Biochemist: A methionine sits on a strand of this site, with tyrosines close by and lysine-rich loops around it. What protein is this?

Structural biologist: A transcobalamin-like C-terminal domain-containing protein from Lactobacillaceae, paired with a 64-residue minibinder. Every structure and binding change here is computed, and none is confirmed by measurement.

Biochemist: The target sequence is: MLKRKTLPVLLMSVFLLTGCSTQANSDHKSAKPSSVTVTYRLKNGHKTLGTKKVHVKKGAKVITGLRKAWPVKVKKGIVTAIDGRQQNEKQNKYWMYTVNGKSAKKGVEQQKVSDQGHVVFTLQKTQQ

The starting binder is: NSKKKELKKELKKTFKKMMKVYDKIKKIRKKNGGDDDDTDDLDSEHYKLWLEYYMLKQKLNNVD

Folding the sequences together gives this model.
Amino acid sequence: MLKRKTLPVLLMSVFLLTGCSTQANSDHKSAKPSSVTVTYRLKNGHKTLGTKKVHVKKGAKVITGLRKAWPVKVKKGIVTAIDGRQQNEKQNKYWMYTVNGKSAKKGVEQQKVSDQGHVVFTLQKTQQ
Amino acid sequence: NSKKKELKKELKKTFKKMMKVYDKIKKIRKKNGGDDDDTDDLDSEHYKLWLEYYMLKQKLNNVD
């Protein structure tokens, strides 16, 4: 996490020498190795409710990016509401999620994300 | 109803087991600075117990 952060600030200062060398200010500083981009999608059954890209630290857990995208309620490591949409026990609908197309095997506080990863949360009936 | 009572008993048992596993994960992560790949089996067990808990809740709802 502590790698190249001192480098970007100093390079920004050098850029004003000849009036305008703004080319170096866009040299991918936002894409430094300590930050990854993850796409989160929210669904109700088959209907997509929203899709957001978030930036998180390398090694972050699913819950970190989810909270950047939407308000989230979590109880004992399990998501119970996203963006005001609560699970519905009477209708047997719960928040389930996939990571890169695969069904989750860990809770949102334990499952790590990857750069360019895709996390999909679906409010759906439980299936065994 | 005796079926409803039995499902509530199973639900409580599953929740207790789920909480014990979750607490163990938290203790290990606290000792290791908040992140620990050594908890992979426990992480999977906790999630499986949570799914079982939801299925028991579903069965209980259907007994009415």
């Amino acid at each position: 996490m502590l790698k190249r952060k001192t480098l970007p600030v100093l390079l920004m200062s050098v850029f004003l020498l000849t009036g305008c060398s703004t080319q170096a200010n866009s040299d991918h500083k936002s894409a430094k190795p300590s930050s990854v981009t993850v796409t989160y999608r929210l669904k109700n059954g088959h209907k997509t409710l929203g899709t957001k890209k978030v930036h998180v630290k390398k090694g972050a857990k699913v819950i970190t990016g989810l909270r950047k995208a939407w308000p989230v309620k979590v109880k004992k490591g399990i998501v119970t509401a996203i963006d005001g949409r609560q699970q519905n026990e009477k209708q047997n609908k719960y928040w389930m999620y996939t990571v890169n197309g695969k069904s989750a095997k860990k809770g949102v506080e334990q499952q790590k994300v990857s750069d360019q990863g895709h996390v999909v949360f679906t409010l759906q009936k439980t299936q065994q | 109803n005796s079926k409803k009572k039995e499902l509530k008993k199973e639900l409580k048992k599953t929740f207790k087991k789920m909480m014990k596993v979750y607490d163990k994960i938290k203790k290990i992560r606290k000792k290791n600075g908040g992140d620990d790949d050594d908890t992979d089996d426990l992480d999977s067990e906790h999630y499986k117990l949570w799914l079982e808990y939801y299925m028991l809740k579903q069965k209980l709802n259907n007994v009415d």

How do they meet?

Structural biologist: On the binder's first helix, Tyr22 lies against target Lys76 and Gly77. Along its second, Tyr47 covers the target loop from Ala104 to Gly107, Trp50 meets target Ile78, and Leu51 and Tyr54 reach that methionine, Met96.

Biochemist: Does the D43T+Y47F variant show enhanced predicted affinity over the starting design?

Structural biologist: No, diminished, and it cannot be placed confidently. Binder Asp43 rests against target Lys106 and Gln110, beside the loop Tyr47 covers. Threonine drops the charge and phenylalanine the hydroxyl; either loss could matter.

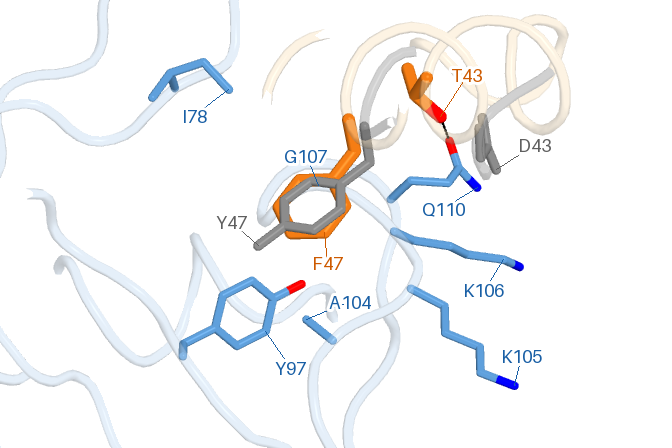
Y47F and D43T near target Ala104 to Gly107 and Gln110, with old side chains gray, new ones orange and target residues blue. The close-ups each come from a single predicted structure, whose polar contacts are dashed; some don't hold up in repeat predictions, and the text doesn't count them.

Biochemist: Which direction does modelled binding move with R29E+K57M?

Structural biologist: Sharply upward, making this the current lead. Binder Arg29 sits near the like-charged target Lys61; glutamate removes that pairing and just brushes target Gln110. Met57 trades a salt bridge to target Glu89 for packing against it, and binder Lys26 gains a bridge to target Glu109. Relieved repulsion plausibly helps, though the substitutions share the credit.

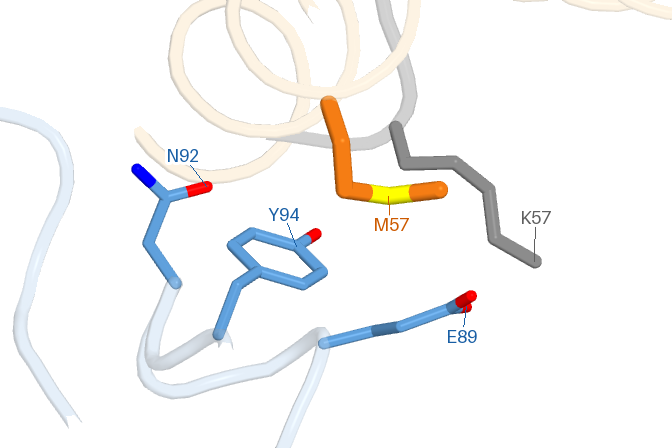
K57M beside target Glu89, Asn92 and Tyr94.

Biochemist: If we swap in D36K+N61Y, does the binder hold on any differently?

Structural biologist: Yes, it is predicted to lose much of its hold. Asp36, in the binder's loop, forms a salt bridge with target Lys61, where lysine puts positive against positive. Binder Asp37 also loses its bridge to target Lys112. Tyr61 lies against target Lys90 and Asn92 without asparagine's hydrogen bonds to the backbone of Glu89 and Lys90. Both changes look costly.

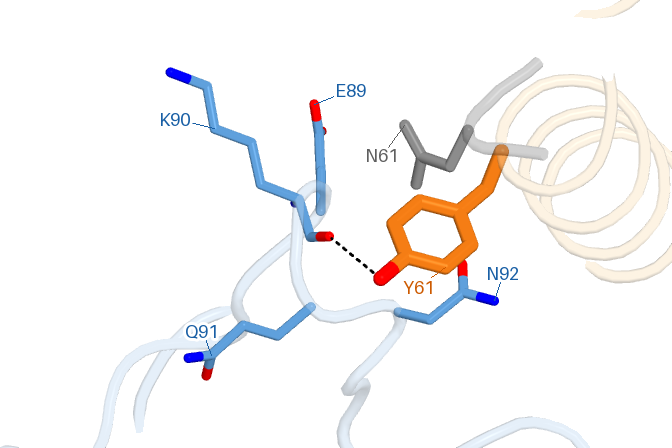
N61Y beside target Glu89 to Asn92.

Biochemist: Does predicted binding survive Y22L+D43N intact?

Structural biologist: No, it weakens greatly, with no reliable pose. Binder Tyr22 hydrogen-bonds to target Glu109, which leucine's side chain cannot do. Asparagine keeps Asp43's shape but removes a negative charge beside target Lys106.

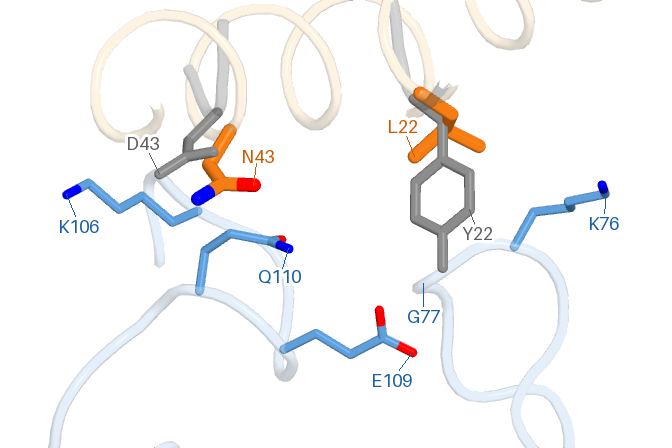
Y22L and D43N laid onto the earlier design's pose, near target Lys76, Gly77, Lys106, Glu109 and Gln110.

Biochemist: Explain what D40E+N61L does to binding.

Structural biologist: It impairs it, by prediction. Binder Glu40 keeps aspartate's salt bridge to target Lys106. Leu61 touches target Asn92 but gives up the bonds to the target backbone, and binder Gln58 loses a backbone hydrogen bond with Asn92. I suspect those lost polar contacts.

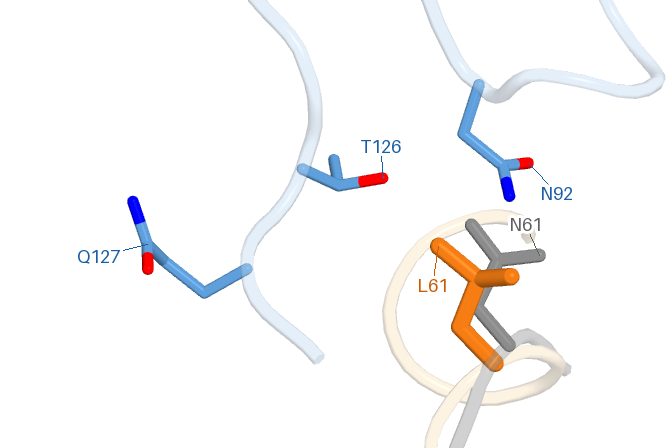
N61L near target Asn92, Thr126 and Gln127, with the old binder laid onto the new pose.

Biochemist: Any binding benefit from Y22N+Y47E?

Structural biologist: None. It is a severe predicted liability, and the binder's placement becomes uncertain. Both tyrosines lay broad rings on glycine-containing target loops. Asparagine and glutamate offer far less flat surface, which may explain it.

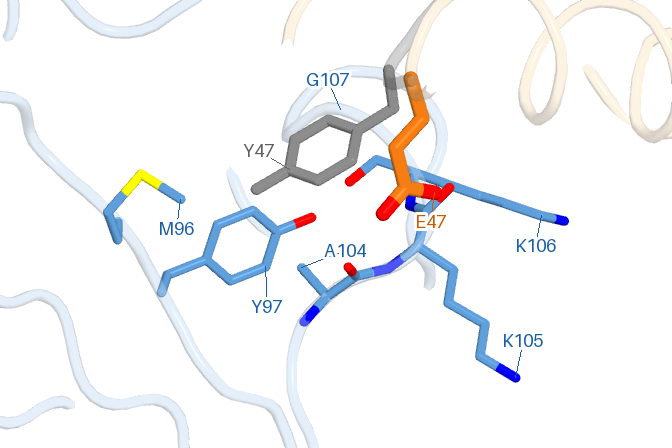
Y47E laid onto the earlier design's pose, near target Met96, Tyr97 and Ala104 to Gly107.

Biochemist: Does H46R+Q58F show enhanced affinity over the current lead?

Structural biologist: No, computed affinity is greatly diminished, and no dependable pose emerges. Binder His46 bonds to the backbone of target Lys76 and touches Ile78; arginine would bring a positive charge near that lysine. Binder Gln58 hydrogen-bonds to target Thr126, which a phenyl ring cannot do.

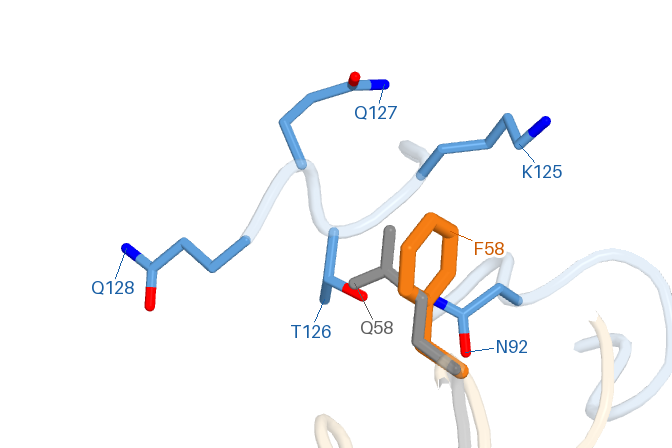
Q58F laid onto the earlier design's pose, near target Asn92 and Lys125 to Gln128.

Biochemist: Which way does binding move with Y22E+D40Q?

Structural biologist: Steeply downward in the prediction, with the pose unresolved. Glutamate would put an acid near target Glu109, where binder Tyr22 makes its hydrogen bond. Glutamine removes the charge that binder Asp40 offers target Lys106.

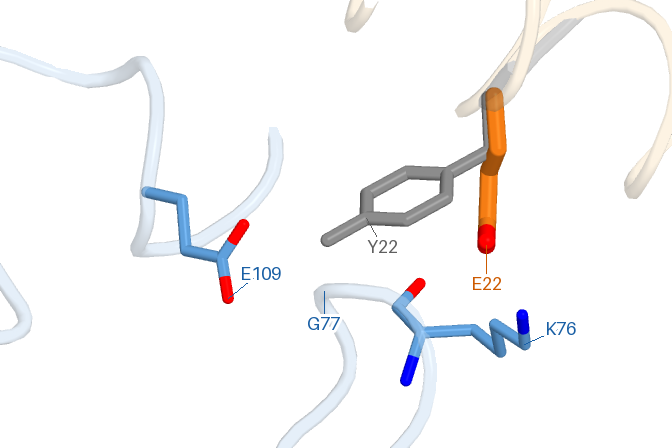
Y22E laid onto the earlier design's pose, near target Lys76, Gly77 and Glu109.

Biochemist: With Y47E+N61R swapped in, does the binder hold on differently?

Structural biologist: Yes, its modelled hold is far weaker, and its position is unclear. Glutamate might seem suited to target Lys105 and Lys106, but it sacrifices the ring covering their loop. Arginine would replace binder Asn61's compact amide with a long positive chain near target Lys90. Either could be responsible.

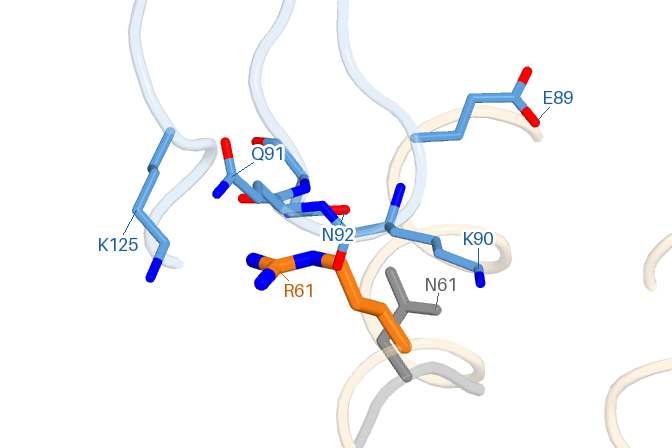
N61R laid onto the earlier design's pose, near target Glu89 to Asn92 and Lys125.

Biochemist: Is predicted binding still intact after Y22E+Q58H?

Structural biologist: No, it weakens drastically, without a trustworthy pose. Histidine can hydrogen-bond, but may not match glutamine's fit between target Asn92 and Thr126. Since the binder also loses the Tyr22 ring, I cannot judge histidine separately.

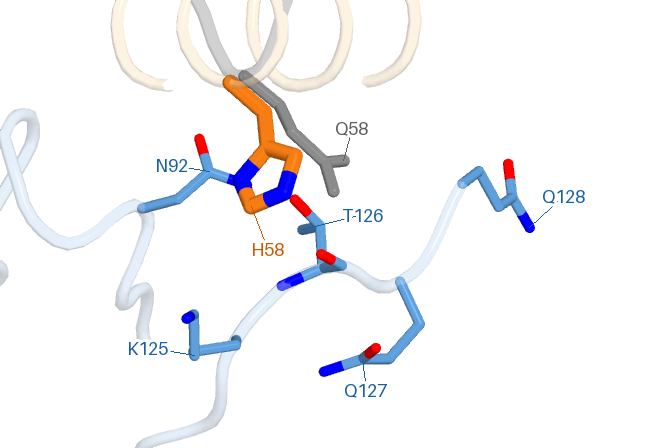
Q58H laid onto the earlier design's pose, near target Asn92 and Lys125 to Gln128.

Biochemist: Explain the effect of S44I+K59Q.

Structural biologist: It enhances predicted binding and becomes the current lead. Binder Ser44 only grazes target Lys105, whereas isoleucine settles against Lys106, plausibly along its hydrocarbon stem. Position 59 makes no lasting contact either way, though shedding a positive charge could help against this basic target. The gain comes despite binder Tyr54 losing contact with target Met96, and Gln58 with the backbone of target Thr126.

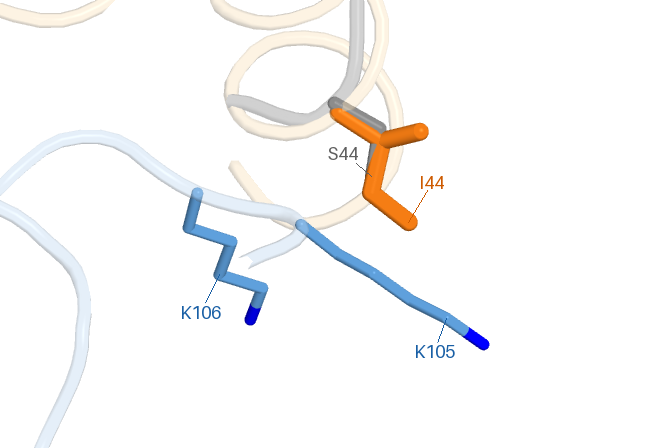
S44I beside target Lys105 and Lys106.

Biochemist: Is there a binding benefit from Q58N+N61K?

Structural biologist: None; the pair is a computed liability. The shorter Asn58 bonds to target Asn92 but no longer to Thr126. Lys61 keeps the bond to target Lys90's backbone while losing those to Glu89 and Asn92. Binder Asp35 also loses its salt bridges to target Lys61 and Lys112, so the cost may be spread out.

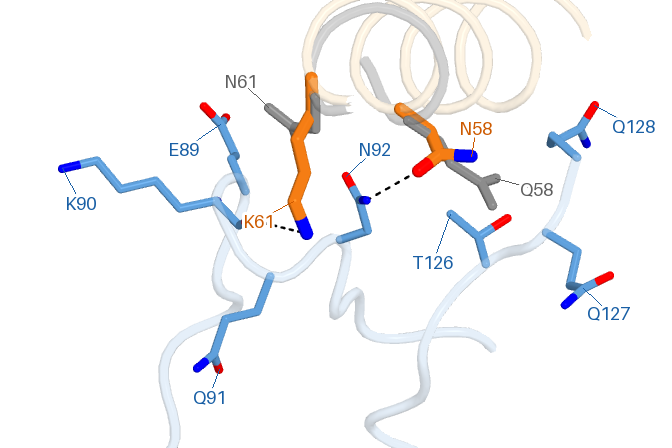
Q58N and N61K near target Glu89 to Asn92 and Thr126 to Gln128.

Biochemist: Does D35E+D43S show enhanced affinity over the current lead?

Structural biologist: No, it is predicted to be comparable, so the lead stays. Glu35 loses the binder loop's bridges to target Lys61 and Lys112. Ser43 still rests on target Lys106 and Gln110, minus a bridge to Lys106, while binder Tyr47 gains contact with target Tyr97. Those bridges may be worth little, or the effects may cancel.

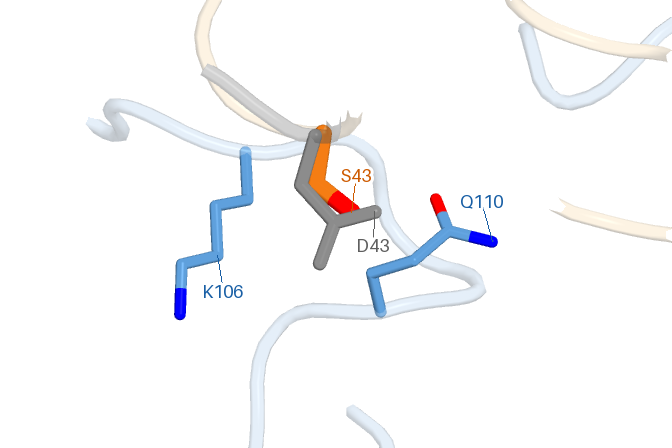
D43S beside target Lys106 and Gln110.

Biochemist: Where does binding go with D40E+Q58S?

Structural biologist: Nowhere; the prediction stays flat and the lead stands. Binder Glu40 again pairs with target Lys106. Ser58 touches target Asn92 without glutamine's hydrogen bonds, while binder Tyr47 and Tyr54 pick up target Tyr97 and Met96, respectively. So Gln58's bonds appear dispensable here, perhaps offset by packing.

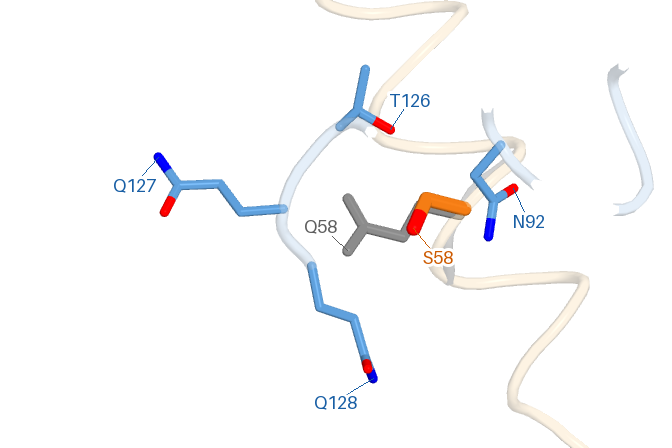
Q58S near target Asn92 and Thr126 to Gln128.

Biochemist: If we swap in N61W+N62Q, does the hold change?

Structural biologist: Not really; it is modelled as about the same, and we keep the lead. Binder Trp61 retains a bond to target Glu89's backbone and spreads over Lys90, Asn92 and Gln128, so bulk alone seems not to explain the earlier results there. Gln62 loses a faint contact with target Gln128. Elsewhere, binder Asp23 gains a salt bridge to target Lys76 as Asp35 loses its bridges.

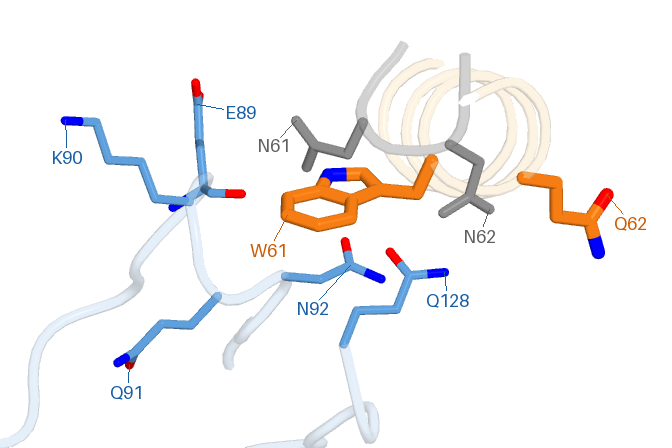
N61W and N62Q near target Glu89 to Asn92 and Gln128.

Biochemist: Does binding come through D43S+W50M intact?

Structural biologist: Yes, and it is predicted to improve, giving a new lead. Ser43 again keeps its packing but loses the bridge to target Lys106. Binder Trp50 touches target Ile78 and Met96; the slimmer methionine keeps only Ile78, while binder Tyr54 regains Met96 and Tyr47 reaches target Tyr97. Flexible methionine may let its neighbors settle, but neither substitution appears alone.

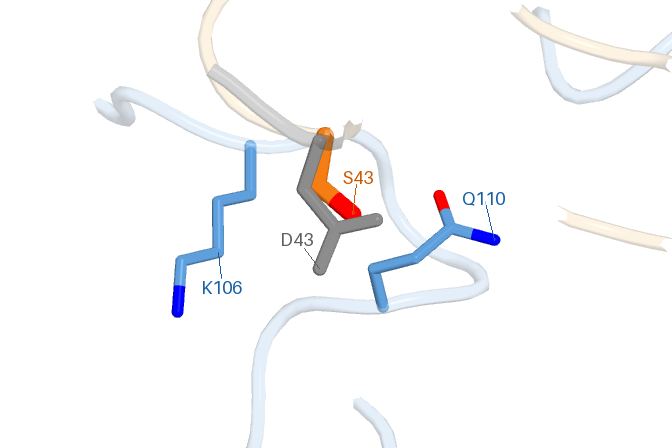
D43S beside target Lys106 and Gln110.

Biochemist: Which design is best overall?

Structural biologist: That one, carrying R29E+D43S+S44I+W50M+K57M+K59Q. Its interface is confidently modelled, and it is predicted to bind far better than the start.

Its sequence is: NSKKKELKKELKKTFKKMMKVYDKIKKIEKKNGGDDDDTDDLSIEHYKLMLEYYMLMQQLNNVD

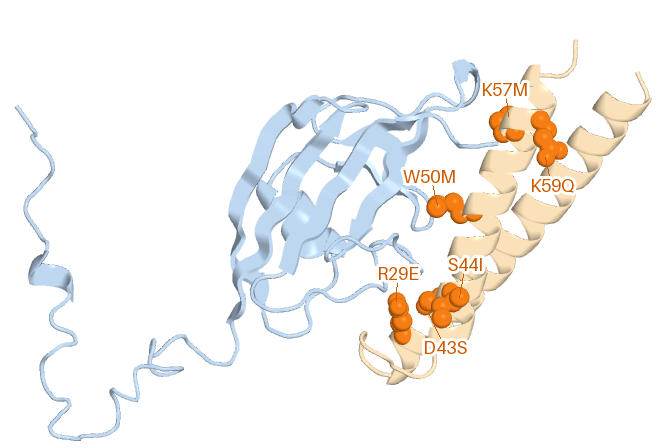
The final complex, with the target pale blue, the binder pale orange and side chains that differ from the start as orange spheres.

Biochemist: So what does this target want from a binder?

Structural biologist: The predictions favor tyrosines at binder positions 22 and 47, covering target Lys76 and Gly77 and the loop from Ala104 to Gly107. Every variant replacing either fares worse, though always with a second substitution. Between and beyond these loops, they favor nonpolar packing: binder Met50 on target Ile78, Leu51 and Tyr54 on Met96, Ile44 on Lys106 and Met57 on Glu89.

The target's lysines suit acids in the binder's loop and at position 40, where aspartate or glutamate serves, while serine suffices at 43. Binder Lys26 and Glu29 complement target Glu109 and Gln110. Near target Asn92, the predictions favor keeping binder Gln58 and Asn61, with serine and tryptophan tolerated, respectively. They argue against positive charge facing target Lys61, rings at binder position 58, and trading Asn61's hydrogen bonds for leucine, tyrosine or a basic side chain, though each of these lessons rests on paired substitutions.